The site posed a problem of mixed chemistry: oily side chains lay close to acids, bases and exposed backbone, so a binder had to cover the grease without stranding the polar groups. The target was the protein component of ribonuclease P from the Bacteroidota/Chlorobiota group, and the binder was a nanobody. All the structures were generated by a model, and every effect on binding was predicted from them rather than measured.

The target's sequence was: MILRGKDNFTRIFSEARPVYGKQIDMRYIFFDDPAEGFKIAFIAGKKTGKAARRNRIKRLMREAYRLNRHNLEKSVAESGVGFHGALIARRSDTSYKTVEQDIIKLLDRAAKDPILAGAGQ

The nanobody started as: DVQLVESGGGLVQPGGSLRLSCAASESSISKSINAWYRQGPGEQRELVAVINREGKPNYADSVKGRFTISRDNAKNMVYLLMSNLRPEDTAVYYCNRLDSRPWGQGTQVTVSS

In silico complex, binder last:
């Protein structure tokens, strides 16, 4: 699912420091108010290819996220914070295996962010 | 919005120490998550240290073992004690509650011989 609308993206792209994978980048913001909820977007810009290719890479990212989301979502919930994030493909000509390897590493780094009390907290 | 005011920056030699202060103008910071950030020349603002609602600190890898964040709820103050400073710690340092706006002016820390 692509997160759309300026309000949902403005702070992620203006305030969040990117975390880089090989093919996928991640940006995220934590909120002191848990009512901000947990939201994540899957983004493939027009530079990554035509619509069919962009839809494919977004689908791969969503599936990789769905299968690997548990530690991050648990850490965020245990820390009592809101979380808005985006996974951003830099290219669309890659395998699911490569996408999943990136996603696993990116989600693990986010779950270990110092803001999350769950990491050794 | 709660305004947080940073102070305590300055010029220090490598290996030196500084304590930064963050003053809150409103009541209690004891139930919020407070953080220190920094922004070096030409760089994006990055998280340095955080203290959670229970008072447990956490740190970016680059500063672990050298920096200590603390909070004094009675004084409505958050502190960052920086030890064994390095030239790469040169930055404007900002204090904020998690997700708060606007950012303060920050306090400049310059580590140079």

Numbering ran sequentially along each chain, with no antibody scheme. Each round mutated the nanobody and compared it with the incumbent, the best design so far.

Round one was L98G/R101E, both in CDR3. L98 had rested against target F30, F31, D32 and I115, while R101 formed a salt bridge with target E15, close to the like charge of R11. Predicted affinity went down sharply. No reliable pose emerged; losing a hydrophobic side chain and putting an acid near E15 could each have been responsible.

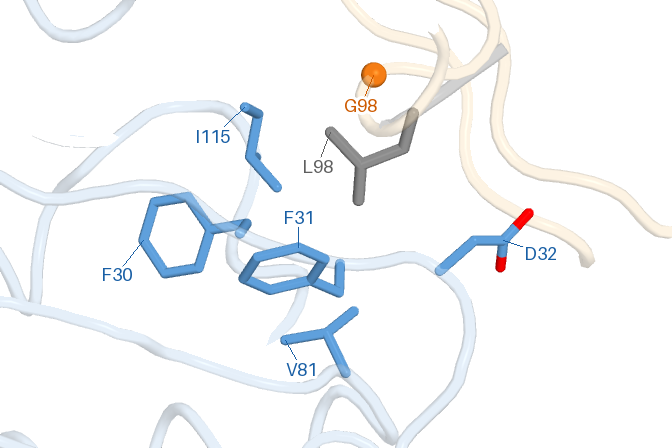
L98G, overlaid on the earlier pose near target F30, F31, D32 and I115, with the old side chain gray, the new one orange and target residues blue. In every panel, a dashed line is a polar contact in that particular model; the text counts only contacts that most of the models share.

Round two tried G55D/N58G in CDR2. G55 had no lasting contact, whereas N58 lay against target P114 and hydrogen-bonded to its backbone. Computed against the incumbent, the outcome was positive for binding, and the pair was kept. D55 also stayed clear of the target, and G58 only grazed P114 and A117. The contacts did not explain the gain.

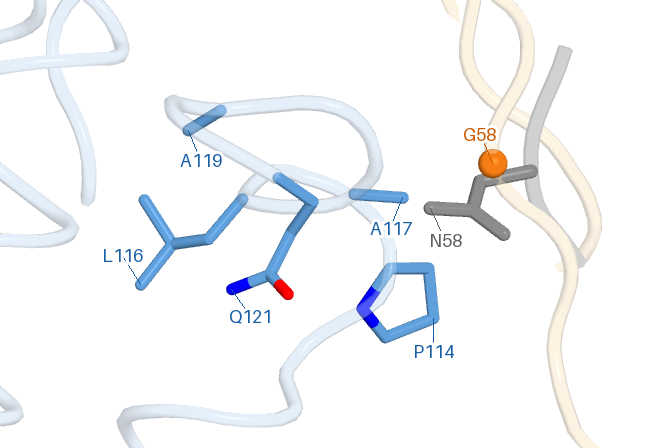
N58G beside target P114, L116 and A117.

Round three was I33K/R101T. I33, in CDR1, leaned on target D32 and bonded to it through its own backbone; R101 paired with target E15. Modelled binding deteriorated greatly. The complex could not be placed with confidence, and either charge beside the hydrophobic patch or the missing salt bridge might have been the cause.

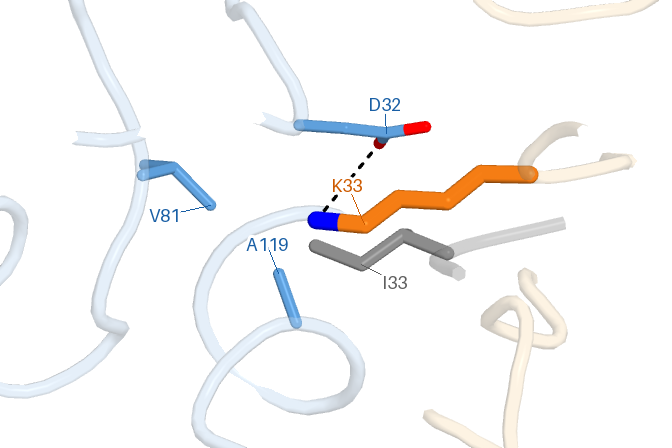
I33K near target D32, V81 and A119.

Round four brought V50F/R53F to CDR2. V50 touched target P114 and I115, and R53 made a salt bridge with target D32 and hydrogen bonds to the D32 and G80 backbone. On the prediction, this nanobody plausibly bound far worse. It had no dependable pose. Phenylalanine could supply none of arginine's polar bonds, and may also have crowded position 50.

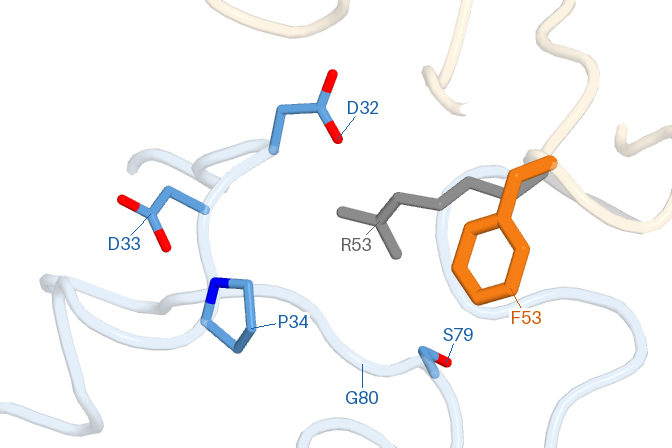
R53F, overlaid on the earlier pose near target D32, S79 and G80.

Round five was G58N/D99H. G58 skimmed target P114 and A117, and D99, in CDR3, lay against target F31. Following these mutations, the nanobody was expected to bind more weakly. N58 recovered its bond to P114 and R53 gained one to the target's S79 backbone, but H99 moved to target I29 and V50 lost P114. As in round two, the design with that N58 bond fared worse, though histidine could have been to blame.

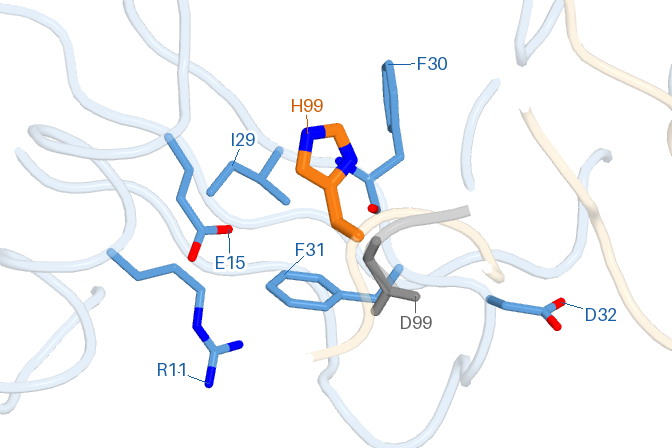
D99H among target I29, F30, F31 and D32.

Round six tested I33Y/S100A. I33 contacted target D32, while S100, in CDR3, had no steady partner. Predicted affinity went up, making this the incumbent. Y33 spread across target D32, V81 and I115 and hydrogen-bonded to the S79 backbone, and the binder's D99 gained a bond to the D32 backbone. A ring with a polar tip seemed to suit this mixed surface, although tyrosine was not tested apart from A100, which made no stable contact.

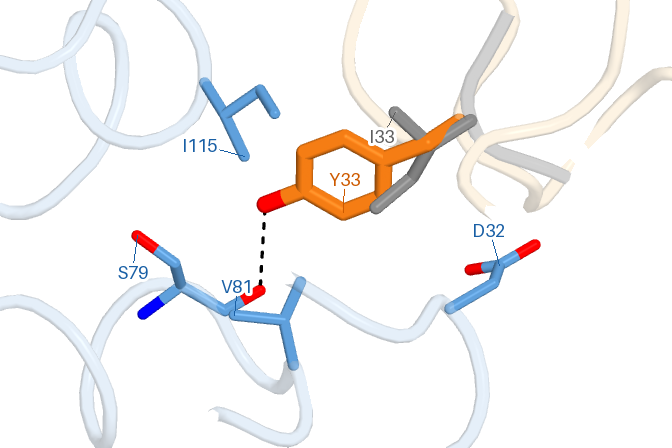
I33Y with target D32, S79, V81 and I115.

Round seven combined L98V/R101H. L98 covered target F30, F31, D32 and I115, and R101 bridged to target E15. The computed comparison with the incumbent was negative for binding. V98 retained only F30 and I115, H101 merely brushed E15, and D99 lost its bond to the target's D32 backbone. Both replacements probably lacked reach.

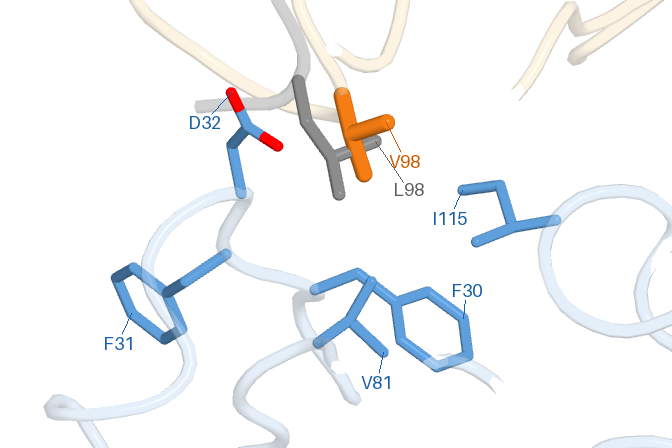
L98V near target F30, F31, D32 and I115.

Round eight made L98V alone, shortening the side chain that spanned those same target residues. Modelled binding deteriorated. Again F31 and D32 were left behind and the D99 bond disappeared. Valine was therefore sufficient for a loss, presumably because it filled less of the space than leucine.

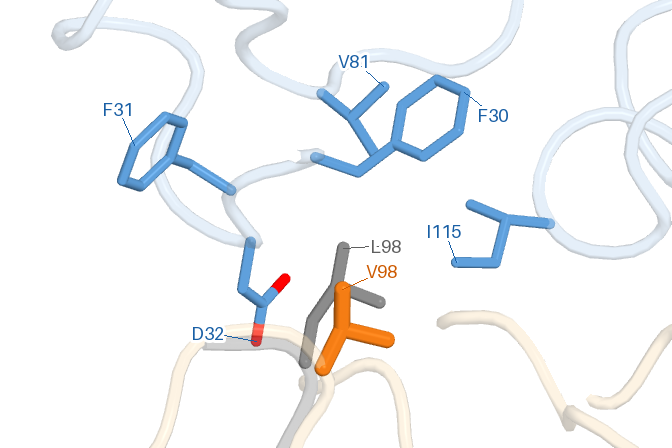
L98V against target F30, F31, V81 and I115.

Round nine was Y33W/P57G. Y33 lay across target D32, V81 and I115 and bonded to S79; P57, in CDR2, grazed target A117. By the calculation, the variant plausibly bound much worse. W33 reached as far as target A119 but made no hydrogen bond to S79, and G57 just brushed G118. V50 lost target P114, and D99 its bond to D32. The missing hydroxyl or a looser CDR2 may have outweighed the broader ring.

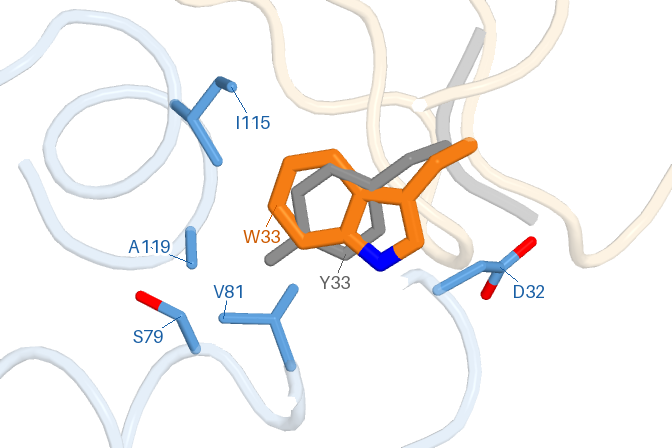
Y33W with target D32, S79, V81, I115 and A119.

Round ten paired Y59T/R97N. Y59, in CDR2, scarcely met target P114, and R97, in CDR3, formed a salt bridge with target D32. With these mutations, the nanobody was predicted to bind far more weakly. No trustworthy pose remained. Removing a partner of D32 was a likely reason, though Y59 might have supported the nanobody's own structure.

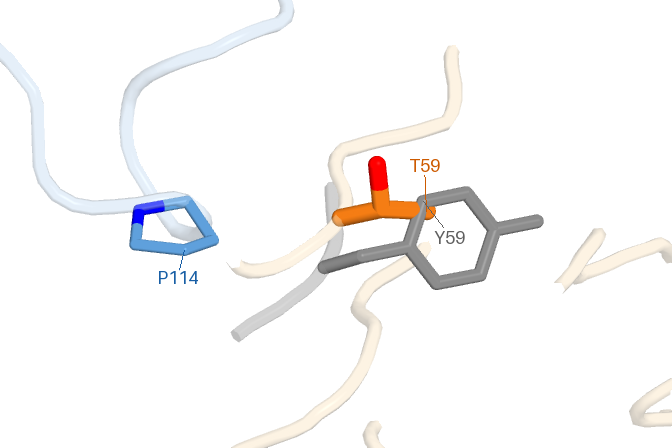
Y59T near target P114.

Round eleven was R53L/D99P. R53 engaged target D32 and G80. D99 touched target F31, bonded to the D32 backbone, and used its own backbone to bond with R11. Predicted affinity fell steeply. The pose became uncertain: leucine could not pair with an acid, and proline, rigid and lacking a backbone NH, may have disrupted the loop.

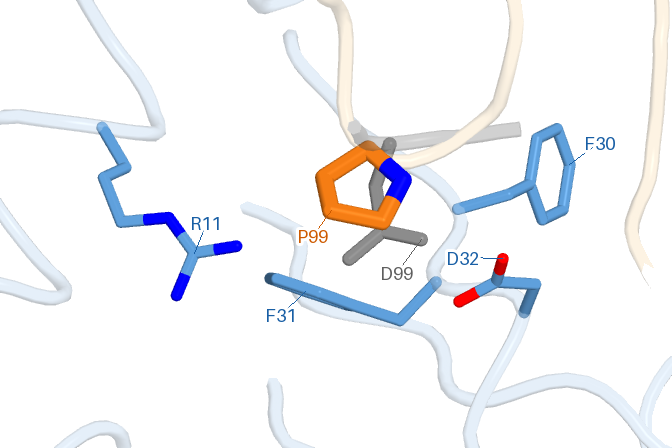
D99P near target R11, F30, F31 and D32.

Round twelve tried S32G/Y33R in CDR1. The binder's S32 lightly touched target D32, while Y33 contacted D32, S79, V81 and I115. Against the incumbent, the computed outcome was strongly negative. G32 remained peripheral. R33 gained a salt bridge with D32 and still bonded to S79, but left I115, and R53 lost its bond to target G80. With R53 and R97 already serving D32, another cation was probably poor compensation, though the glycine may have contributed.

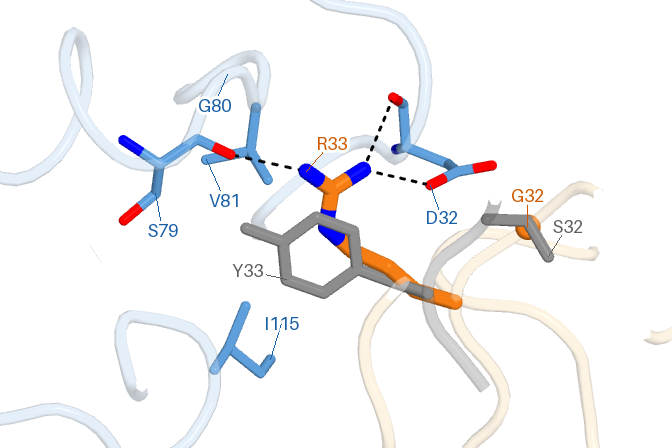
Y33R and S32G near target D32, S79, G80, V81 and I115.

Round thirteen was D99G alone, replacing the residue that touched target F31 and bonded to R11 and D32. Modelled binding improved, and the mutation was carried forward. G99 kept the R11 bond and added a backbone-to-backbone bond with target F30, while L98 made another with D32. Y33 settled against target S79 and R97 against D32, although V50 lost P114. Glycine probably let the loop lie closer along the target's backbone, while removing an acid from the neighbourhood of D32.

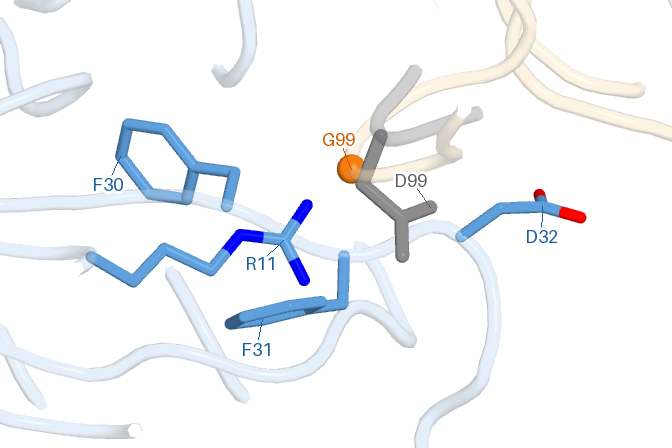
D99G with target R11, F30, F31 and D32.

Round fourteen tested S32V/Y33M. Binder S32 skimmed target D32, and Y33 covered D32, S79, V81 and I115. The model suggested that this variant plausibly bound far worse. V32 added little, and M33 reached target A119 but abandoned S79 and I115. N52 picked up target G118 and A119, yet L47 lost P114 and G99 lost its F30 bond. Methionine, with neither ring nor hydroxyl, may have let the interface slip, though valine's part was unresolved.

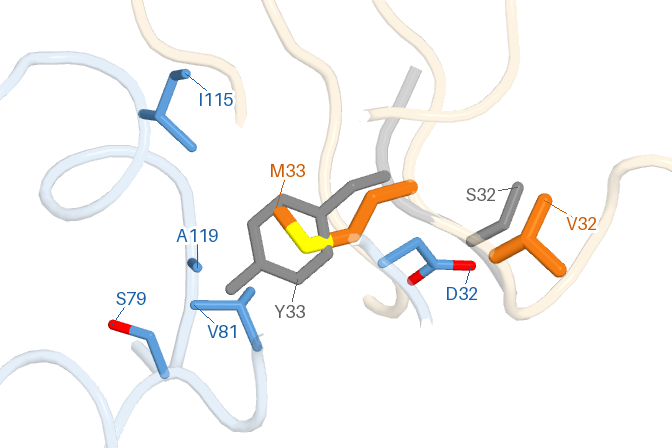
Y33M and S32V near target D32, S79, V81, I115 and A119.

Round fifteen was N52Q/L98T. N52, in CDR2, grazed target G118; L98 filled the patch at target F30, F31 and I115 and bonded to the D32 backbone. Afterwards, the nanobody was expected to bind much more weakly. It adopted a different pose, with Q52 at target I29 and F30, and T98 at P18 and Y20. A small polar residue perhaps could not anchor the loop as leucine had.

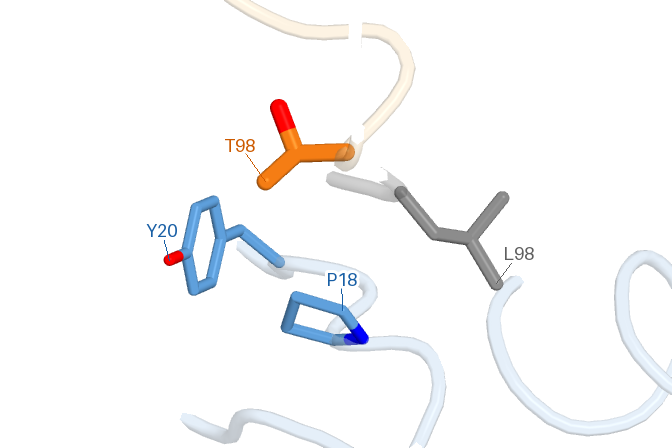
L98T near target P18 and Y20, with the old binder overlaid on the new pose.

Round sixteen made Y33H/R101D. Y33 spanned target D32, S79, V81 and I115, and R101 now formed salt bridges with target D7 and E15. Predicted affinity dropped greatly. H33 hydrogen-bonded to D32 and S79 but no longer reached I115, D101 found no steady partner, and G99 lost its bond to target F30. An acid facing acids was a likely liability, as was the smaller ring.

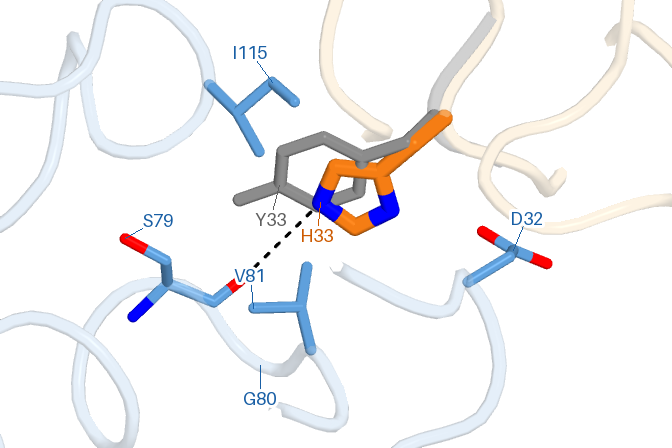
Y33H with target D32, S79, V81 and I115.

Round seventeen was Y33R/L98Y, changing residues that both rested on target D32 and I115. The computed outcome relative to the incumbent was heavily negative. No convincing pose was found. Added charge and added bulk may both have disturbed their shared patch.

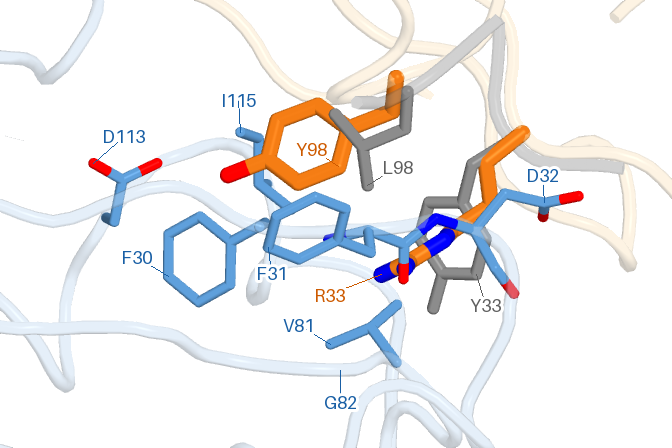
Y33R and L98Y, overlaid on the earlier pose near target F30, F31, D32, V81 and I115.

Round eighteen tried G58W/L98Y. G58 brushed target P114 and A117, and L98 sat against target F30, F31, D32 and I115. Modelled binding deteriorated severely. The pose shifted: W58 met target R17 and I115, and Y98 kept only F30 and the D32 backbone bond. The nanobody gained contacts with target S14, E15 and the I115 backbone, but Y33 lost S79 and L47 lost P114. Either large ring could have pushed it out of place.

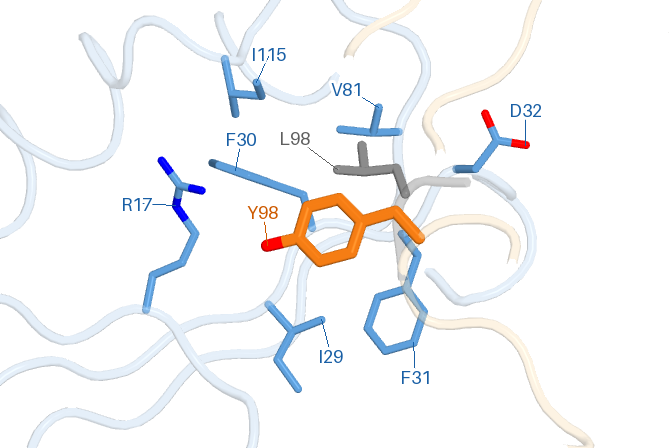
L98Y near target R17, F30, F31, D32 and I115.

The best design was thus the incumbent from round thirteen, carrying I33Y/G55D/N58G/D99G/S100A. Its modelled interface was confident, and its predicted binding was far better than at the start.

Its sequence was: DVQLVESGGGLVQPGGSLRLSCAASESSISKSYNAWYRQGPGEQRELVAVINREDKPGYADSVKGRFTISRDNAKNMVYLLMSNLRPEDTAVYYCNRLGARPWGQGTQVTVSS

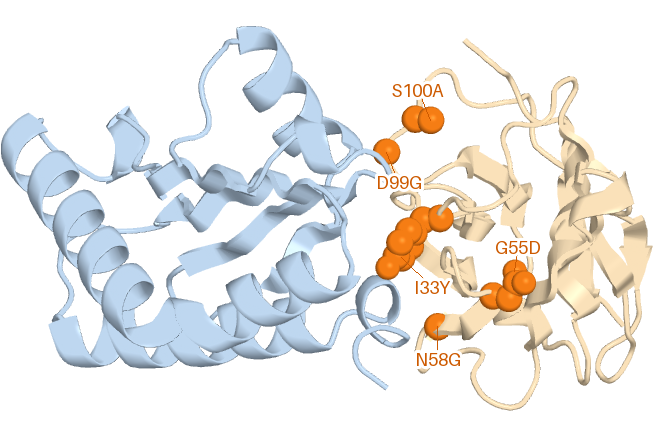
The final complex, with the target pale blue, the binder pale orange and side chains that differ from the start as orange spheres.

For this target, the predictions favored hydrophobic side chains of the right size surrounded by matched polar groups. Binder L98 covered target F30, F31 and I115, with L47 and V50 completing the cover over P114 and I115. Tyrosine at 33 combined packing on target V81 and I115 with a hydrogen bond to S79, and glycine at 99 accompanied backbone pairing with F30 and D32. Arginines at 53 and 97 answered target D32, and another at 101 answered D7 and E15. Glycine at 58 was in the favored design too, for reasons the contacts left unclear.

The predictions argued against shrinking or enlarging L98, replacing Y33, putting histidine or proline at 99, or giving up those arginines, especially for an acid at 101. Only L98V and D99G were tested alone, so leucine at 98 and glycine at 99 were the firmest of these preferences.